Residue replacements in a nanobody against thioredoxin

The target is thioredoxin, and the binder is a nanobody.

Target sequence: MRIEILGTGCPKCKKLEENAVKAVEELEHVEVVKVEDMDKILSYGVMMTPALAIDGKVVSSGKVADVEEIEKLIERAKKWGRGRN

Starting nanobody sequence: QVQLVESGGGLVQAGGSLTLSCVASGRTDSIYAMGWFRQAPGKEREFVAAIKWSDGTTNYADSVKGRFTISRDDAKNTVYLQMNSLKPEETAVYYCAALSLYKVGGRDEPYYYWGQGTQVTVSS

Predicted structure:
């Protein structure tokens, strides 16, 4: 599972990254990466940063999701992966 | 600074069409993208559509794909939202937004601007 933090490195983007790292702290096979290129961010269909993408799908944008919200988003994304395969 | 003014809102019957306009003024040379958001009563503001200014690349929320079209007139610094097959649940205040990039220390810094909003009401 790949979690992407979409943002240009602002304080809100850093906070979202911190929350994501905490949310995956006890999970295996989950990577958290940053995407800071604005052209690439817009190509995800994101206008408002910070945003969160899981396995290439944007699941939050324009806000700083807290740890509990990110945990829920990860759990929902696991169900997509199973149903989609 | 960038100022945004929306227009074109109103009352329309379900299945109807409406075109929103947004005119940008001020420091418009720094605009990277423009777009539309909406906020229904008691709900959070949600993304509708965006257009990248330099090449016209568009992005849409899944809920509006195939029914809404974003476009621009770069000579007038204006963005449009064509809304077709409107549904009652699309009743909301529609906000124009702009993303500008300013050079700060050799890096691009994003700044966001909002219009005042225009009411769209879709009756069943």
């Amino acid at each position: 599972m790949r979690i992407e933090i979409l943002g240009t490195g602002c304080p809100k983007c850093k906070k979202l990254e911190e929350n994501a790292v905490k949310a995956v702290e006890e999970l295996e096979h989950v990577e958290v990466v940053k995407v800071e290129d604005m052209d690439k961010i817009l190509s995800y269909g994101v206008m408002m940063t910070p945003a969160l993408a899981i396995d290439g799908k944007v699941v939050s944008s324009g806000k700083v999701a807290d740890v509990e919200e990110i945990e829920k988003l990860i759990e929902r994304a696991k169900k997509w992966g199973r149903g989609r395969n | 600074q960038v100022q945004l003014v929306e227009s074109g809102g109103g009352l329309v019957q379900a299945g109807g069409s409406l075109t929103l306009s947004c005119v940008a003024s001020g420091r418009t040379d720094s605009i990277y993208a423009m777009g539309w958001f909406r906020q229904a009563p008691g709900k959070e503001r949600e993304f509708v559509a965006a257009i990248k200014w330099s090449d016209g690349t568009t992005n849409y929320a899944d809920s509006v794909k195939g029914r809404f079209t974003i476009s621009r007139d770069d000579a007038k610094n204006t963005v449009y939202l064509q809304m077709n097959s409107l549904k009652p649940e699309e009743t909301a205040v529609y906000y124009c937004a702009a993303l500008s990039l300013y050079k700060v220390g050799g890096r691009d810094e994003p700044y966001y601007y909002w219009g005042q909003g225009t009411q769209v009401t879709v009756s069943s």

The structures and the binding effects described here are all computed predictions; none has been measured.

The first design makes the replacement A50F in CDR2, with residues counted sequentially along each chain as shown. In the starting nanobody, A50 makes only slight contact with the target's M47. The replacement is predicted to strengthen binding, and F50 is carried forward. The new side chain lies against the target's L42, G45, V46 and M47. Two hydrogen bonds disappear elsewhere, from the binder's Y32 to the backbone of D39 and from its N59 to the backbone of L42. The likely reason for the gain is that a large aromatic ring covers far more of this mostly nonpolar patch than a methyl group can.

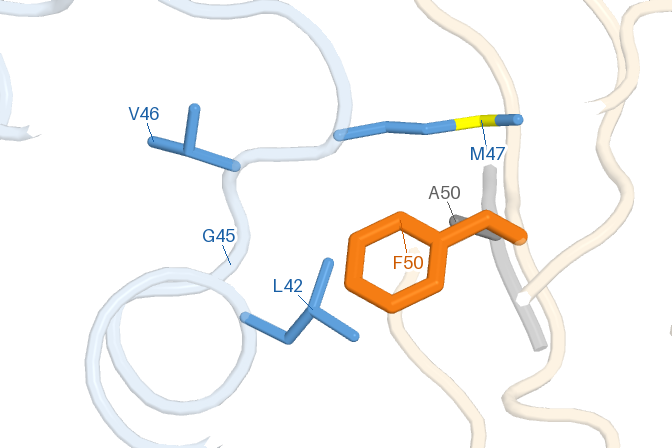
Close-up of A50F, with the old side chain in gray, the new one in orange and the target's L42, G45, V46 and M47 in blue. Throughout, dashed lines are the polar contacts of just the one model drawn; a bond that most other predictions lack is treated as absent in the text.

The next design changes the same position again, F50I, replacing the ring that covers L42, G45, V46 and M47 with a smaller, branched side chain. Predicted affinity decreases, so the working design keeps F50. I50 still meets the target's L42 and M47 but no longer touches G45 or V46. Some contacts appear nearby: the binder's F47 reaches G45, its A97 reaches M47, and N59 hydrogen-bonds to the backbone of S43. The binder's K52, however, loses its contact with L42. Isoleucine is nonpolar too, which suggests that size and shape matter here as well as greasiness.

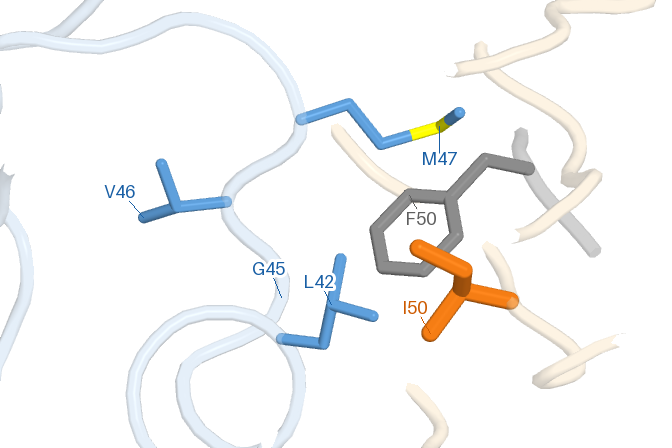
Close-up of F50I with the target's L42, G45, V46 and M47.

In CDR3, the replacement L99D puts a charged side chain where a nonpolar one rests against the target's M38. This is predicted to be severely harmful, and L99 stays. The model no longer places the variant reliably on the target, so there are no new contacts to interpret. A plausible cause is that a negative charge gains nothing from the nonpolar side chain of M38 and pays a cost for leaving water.

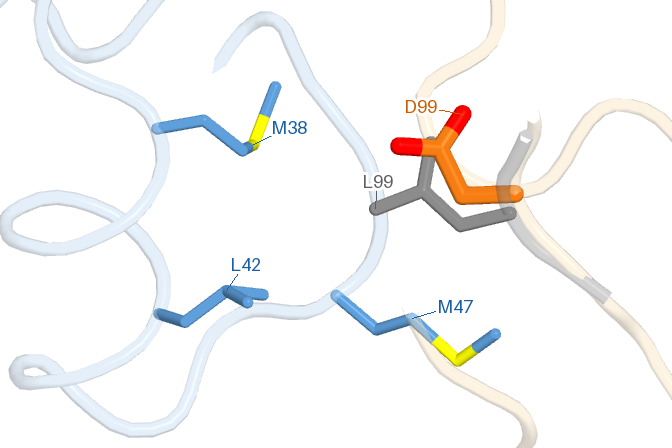
Close-up of L99D, laid onto the earlier design's pose, with the target's M38, L42 and M47.

Further along CDR3, P110 sits against the target's T8 and M38. The replacement P110L offers a longer, more flexible nonpolar side chain at that spot. The modelled interaction gets weaker, and the working design is unchanged. L110 touches the same two target residues, T8 and M38, so the contacts do not explain the loss.

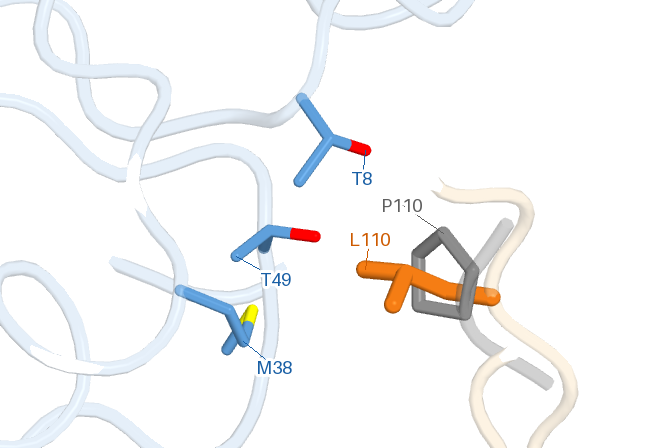
Close-up of P110L with the target's T8, M38 and T49.

Returning to CDR2, the replacement N59H exchanges one polar side chain for a larger one with an aromatic ring. In the working design, N59 touches only the target's G45. The change is predicted to be helpful, and H59 joins F50 in the working design. H59 hydrogen-bonds to the backbone of L42 and lies against both S43 and G45. Histidine probably suits the site because it combines polarity with a broader surface.

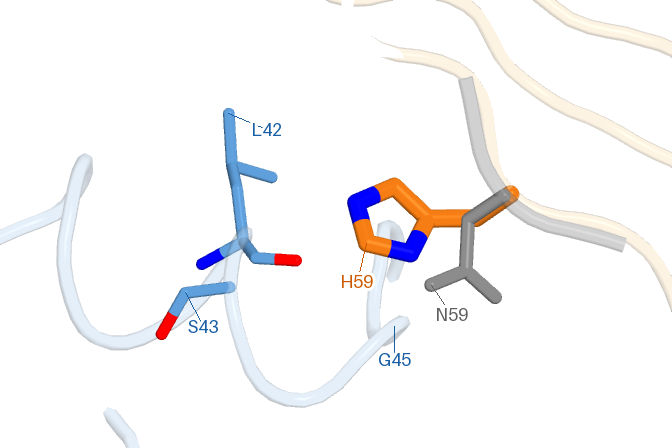
Close-up of N59H with the target's L42, S43 and G45.

Three replacements come together in the next design: G35M in CDR1, with A97F and R107L in CDR3. Before the change, G35 and A97 each lightly touch the target's M47, while R107 lies near K14, a residue of the same positive charge. The combination is predicted to weaken binding greatly, and none of it is kept. The variant has no dependable modelled position, so its contacts cannot be read. Two of the changes add bulk and the third removes a charge, but nothing here separates their effects.

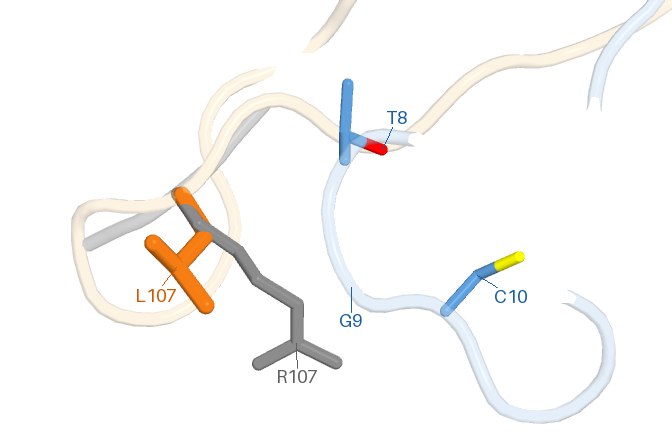
Close-up of R107L, laid onto the earlier design's pose, with the target's T8, G9 and C10.

Another triple replacement follows: F50N and H59D in CDR2, with Y112Q in CDR3. F50 covers the target's L42, G45, V46 and M47, and H59 holds the backbone of L42 beside S43 and G45. Y112 rests on M48 and hydrogen-bonds to T49 and to the backbones of M47 and T49. Predicted affinity drops sharply, and the working design retains all three original residues. Again the model gives no trustworthy placement. Together the changes remove two aromatic side chains and introduce a negative charge, which may undermine the contact surface, though the share of each is unknown.

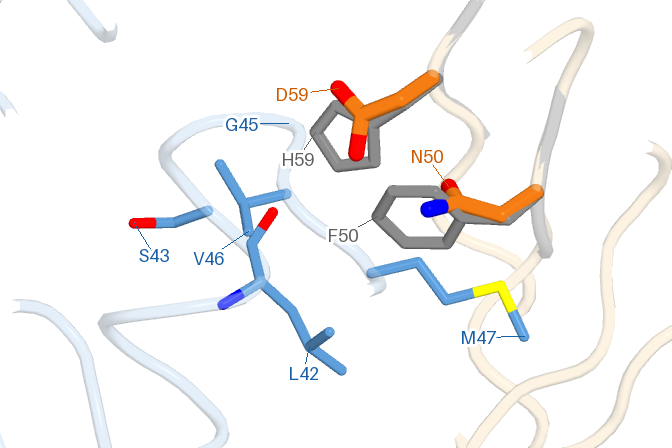
Close-up of F50N and H59D, laid onto the earlier design's pose, with the target's L42, S43, G45, V46 and M47.

The replacement P110A trims the CDR3 proline to a methyl group. In the working design, P110 now has only marginal contact with the target's T8, M38 and T49. The change is predicted to be harmless, with no clear gain or loss, and P110 remains. A110 keeps the same marginal contacts. With so little contact to begin with, a smaller side chain probably has little to lose.

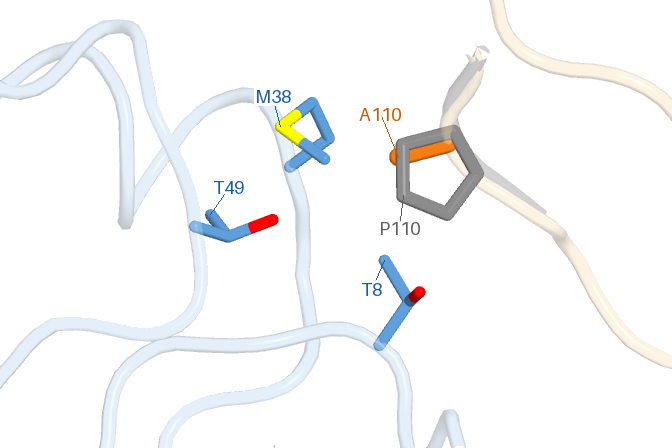
Close-up of P110A with the target's T8, M38 and T49.

In CDR2, K52 forms a salt bridge with the target's D39 and also lies along L42. The replacement K52Y substitutes a neutral aromatic side chain for this positive one. It is predicted to be harmful, and K52 is retained. Y52 still touches L42 and makes a hydrogen bond to D39, but the salt bridge is gone. The loss of opposite charges facing each other is the likely reason.

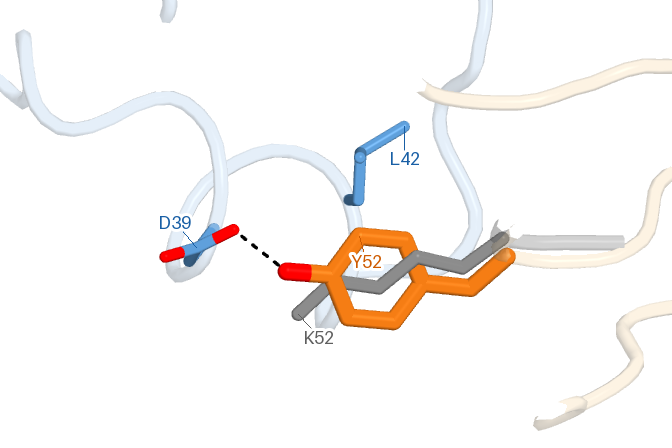
Close-up of K52Y with the target's D39 and L42.

The CDR1 replacement Y32R also brings a change of charge near D39. Y32 hydrogen-bonds to that target residue and rests on M38 and L42. The modelled interaction gets stronger, and R32 is carried forward with F50 and H59. R32 itself makes only faint contact with L42, so its own contacts do not account for the gain. Around it, the binder's A33 now meets L42 and M47, and K52 also lies against D39. Closer approach by these neighbors may contribute.

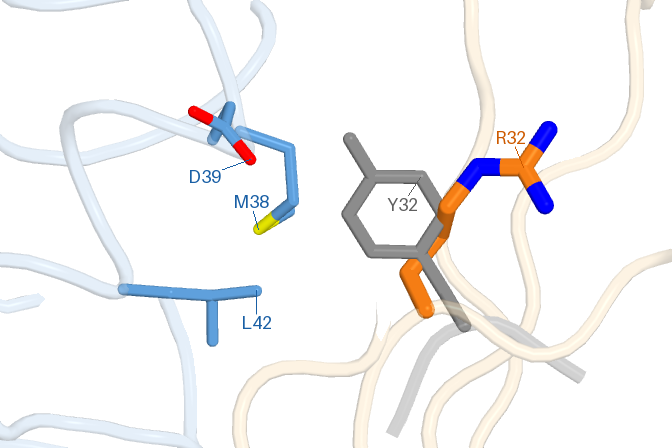
Close-up of Y32R with the target's M38, D39 and L42.

The next design combines three CDR3 replacements: K103R, P110E and Y111E. K103 and Y111 have no lasting contact with the target, while P110 lightly touches T8, M38 and T49. Predicted affinity is essentially unchanged, so the working design stays as it is. E110 hydrogen-bonds to the target's T8 and T49 and lies against T8 and M38, whereas R103 and E111 remain without steady contacts. The added hydrogen bonds bring no clear net benefit in this combination.

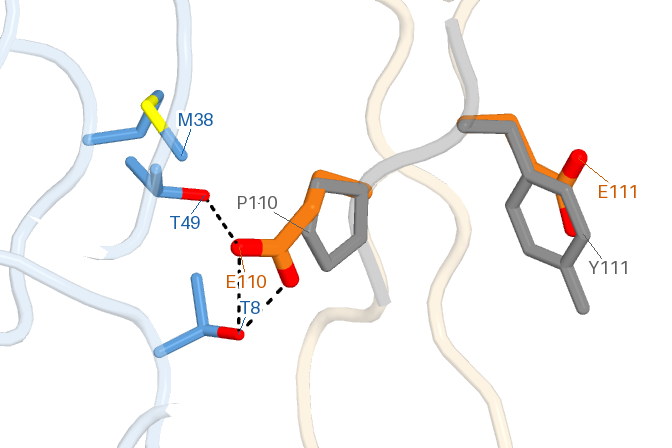
Close-up of P110E and Y111E with the target's T8, M38 and T49.

The pair P110E and Y111E is tried again, this time with A98Y instead of K103R. A98 only grazes the target's M47, and the starting contacts of P110 and Y111 are as before. This combination is predicted to strengthen binding, and all three replacements are carried forward. E110 hydrogen-bonds to T8, including its backbone, and to T49, and it touches T8, M38 and T49. The binder's R32 now reaches M38, A97 reaches M47 and E109 reaches C10, although K52 loses its salt bridge with D39. Y98 still only grazes M47, and E111 has no steady contact. The gain therefore belongs to the combination, and the contacts do not show which replacement drives it.

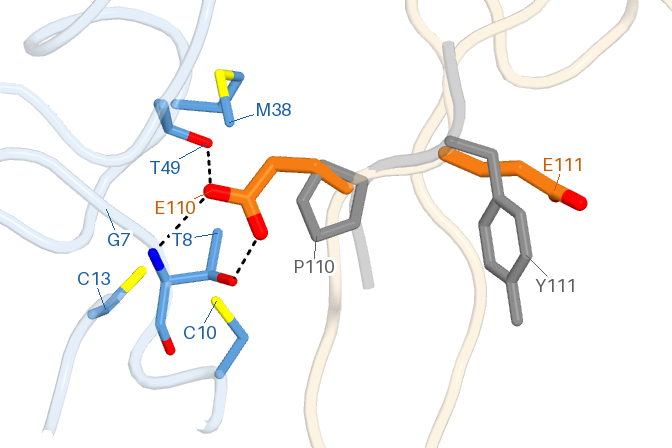
Close-up of P110E and Y111E with the target's G7, T8, C10, C13, M38 and T49.

The following design makes the replacements H59N, Y98L and E110S together. H59 lies against the target's S43 and G45, Y98 skims M47, and E110 holds T8 and T49 through hydrogen bonds while touching M38. Predicted affinity decreases, and the working design keeps its three residues. N59 retains only G45, L98 still skims M47, and S110 has weak contact with T8, M38 and T49 and no hydrogen bonds. The salt bridge between the binder's K52 and D39 returns, but E109 loses C10 and the backbone of D108 loses its hydrogen bond to T8. Shorter side chains at 59 and 110 may give up useful contact, although the three effects cannot be separated.

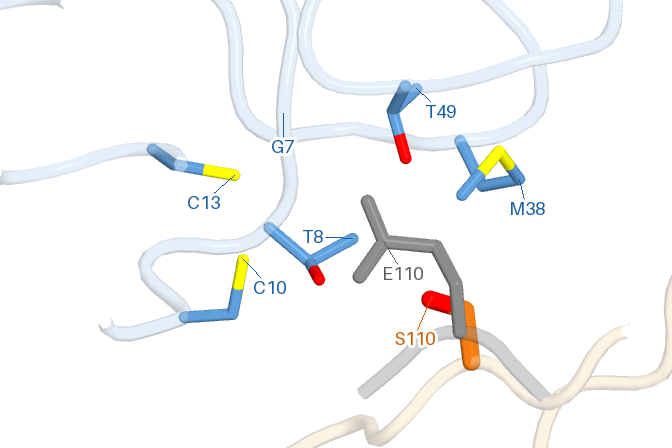
Close-up of E110S with the target's G7, T8, C10, C13, M38 and T49.

Another combination makes the replacements R32I in CDR1, F50P in CDR2 and L101Q in CDR3. R32 and L101 both touch the target's M38, and F50 covers L42, G45, V46 and M47. The set is predicted to be very harmful and is not adopted. No reliable arrangement on the target emerges. Losing the aromatic ring at 50 and a nonpolar side chain at 101 could both contribute, but the design cannot assign the damage to any one change.

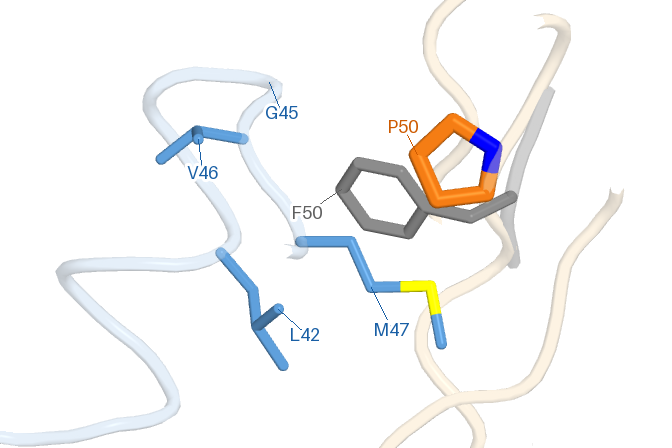
Close-up of F50P, laid onto the earlier design's pose, with the target's L42, G45, V46 and M47.

The replacement F50Q then tests a polar side chain alone at the position facing L42, G45, V46 and M47. It is predicted to weaken binding, and F50 stays. Q50 hydrogen-bonds to the backbones of L42 and M47 and touches G45 and M47. H59 also gains a hydrogen bond to the backbone of S43, while the binder's A33 loses M47. The new hydrogen bonds apparently do not repay the lost aromatic coverage.

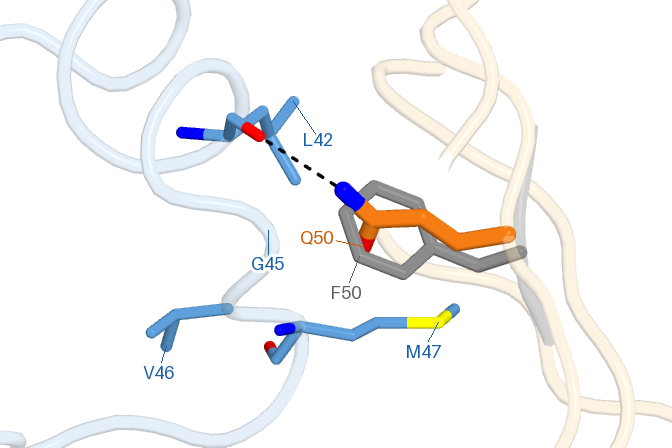
Close-up of F50Q with the target's L42, G45, V46 and M47.

The last replacement, R107Q, removes a positive charge from CDR3. R107 hydrogen-bonds to the backbone of the target's G9 but lies near the like-charged K14. The predicted effect is neutral, and R107 is kept. Q107 has only light contact with G9. Losing the hydrogen bond may be offset by relief from the charge repulsion.

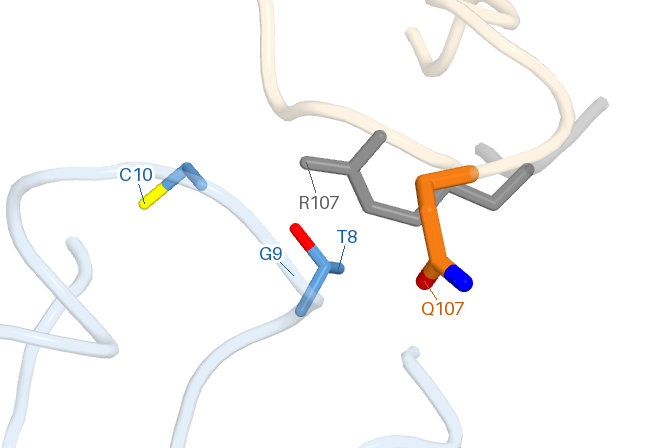
Close-up of R107Q with the target's T8, G9 and C10.

The best design overall is therefore the one carrying Y32R, A50F, N59H, A98Y, P110E and Y111E. Its predicted affinity is much higher than that of the starting nanobody, and its modelled interface is confident.

Final nanobody sequence: QVQLVESGGGLVQAGGSLTLSCVASGRTDSIRAMGWFRQAPGKEREFVAFIKWSDGTTHYADSVKGRFTISRDDAKNTVYLQMNSLKPEETAVYYCAYLSLYKVGGRDEEEYYWGQGTQVTVSS

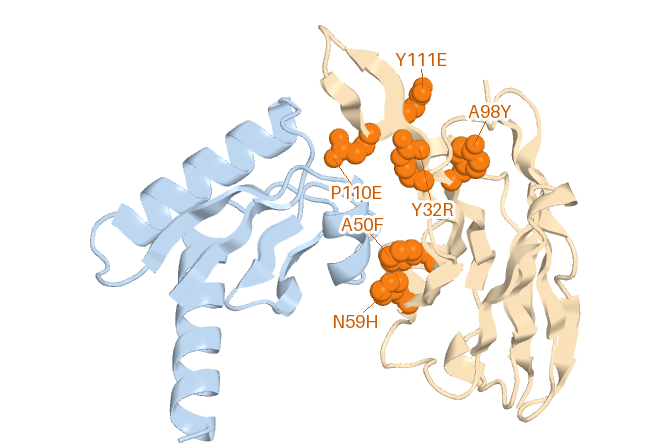
The whole final complex, with the target in pale blue, the binder in pale orange and the side chains that differ from the start as orange spheres.

For this face of thioredoxin, the predictions favor a broad nonpolar contact edged with polar and charged ones. Binder position 50 is the clearest case: phenylalanine covers L42, G45, V46 and M47, while alanine, isoleucine and glutamine each do worse when compared singly. Position 99 needs a nonpolar side chain against M38, and aspartate there is strongly disfavored. At 59, histidine is preferred to asparagine beside S43 and G45.

Near D39, the predictions favor lysine over tyrosine at 52, even though its salt bridge is absent from the final model. Arginine is favored over tyrosine at 32, for reasons the contacts leave partly open. Position 110 tolerates proline or alanine equally and disfavors leucine. Glutamate there can hold T8 and T49, but its benefit appears only in combination with A98Y and Y111E. At 107, glutamine serves as well as arginine.

The advice is to keep the large aromatic at 50, avoid negative charge against M38, and not to expect new hydrogen bonds alone to make up for lost nonpolar coverage. L101 and Y112 also make contacts worth preserving, but their replacements were tried only within harmful combinations, so their individual importance remains unproven.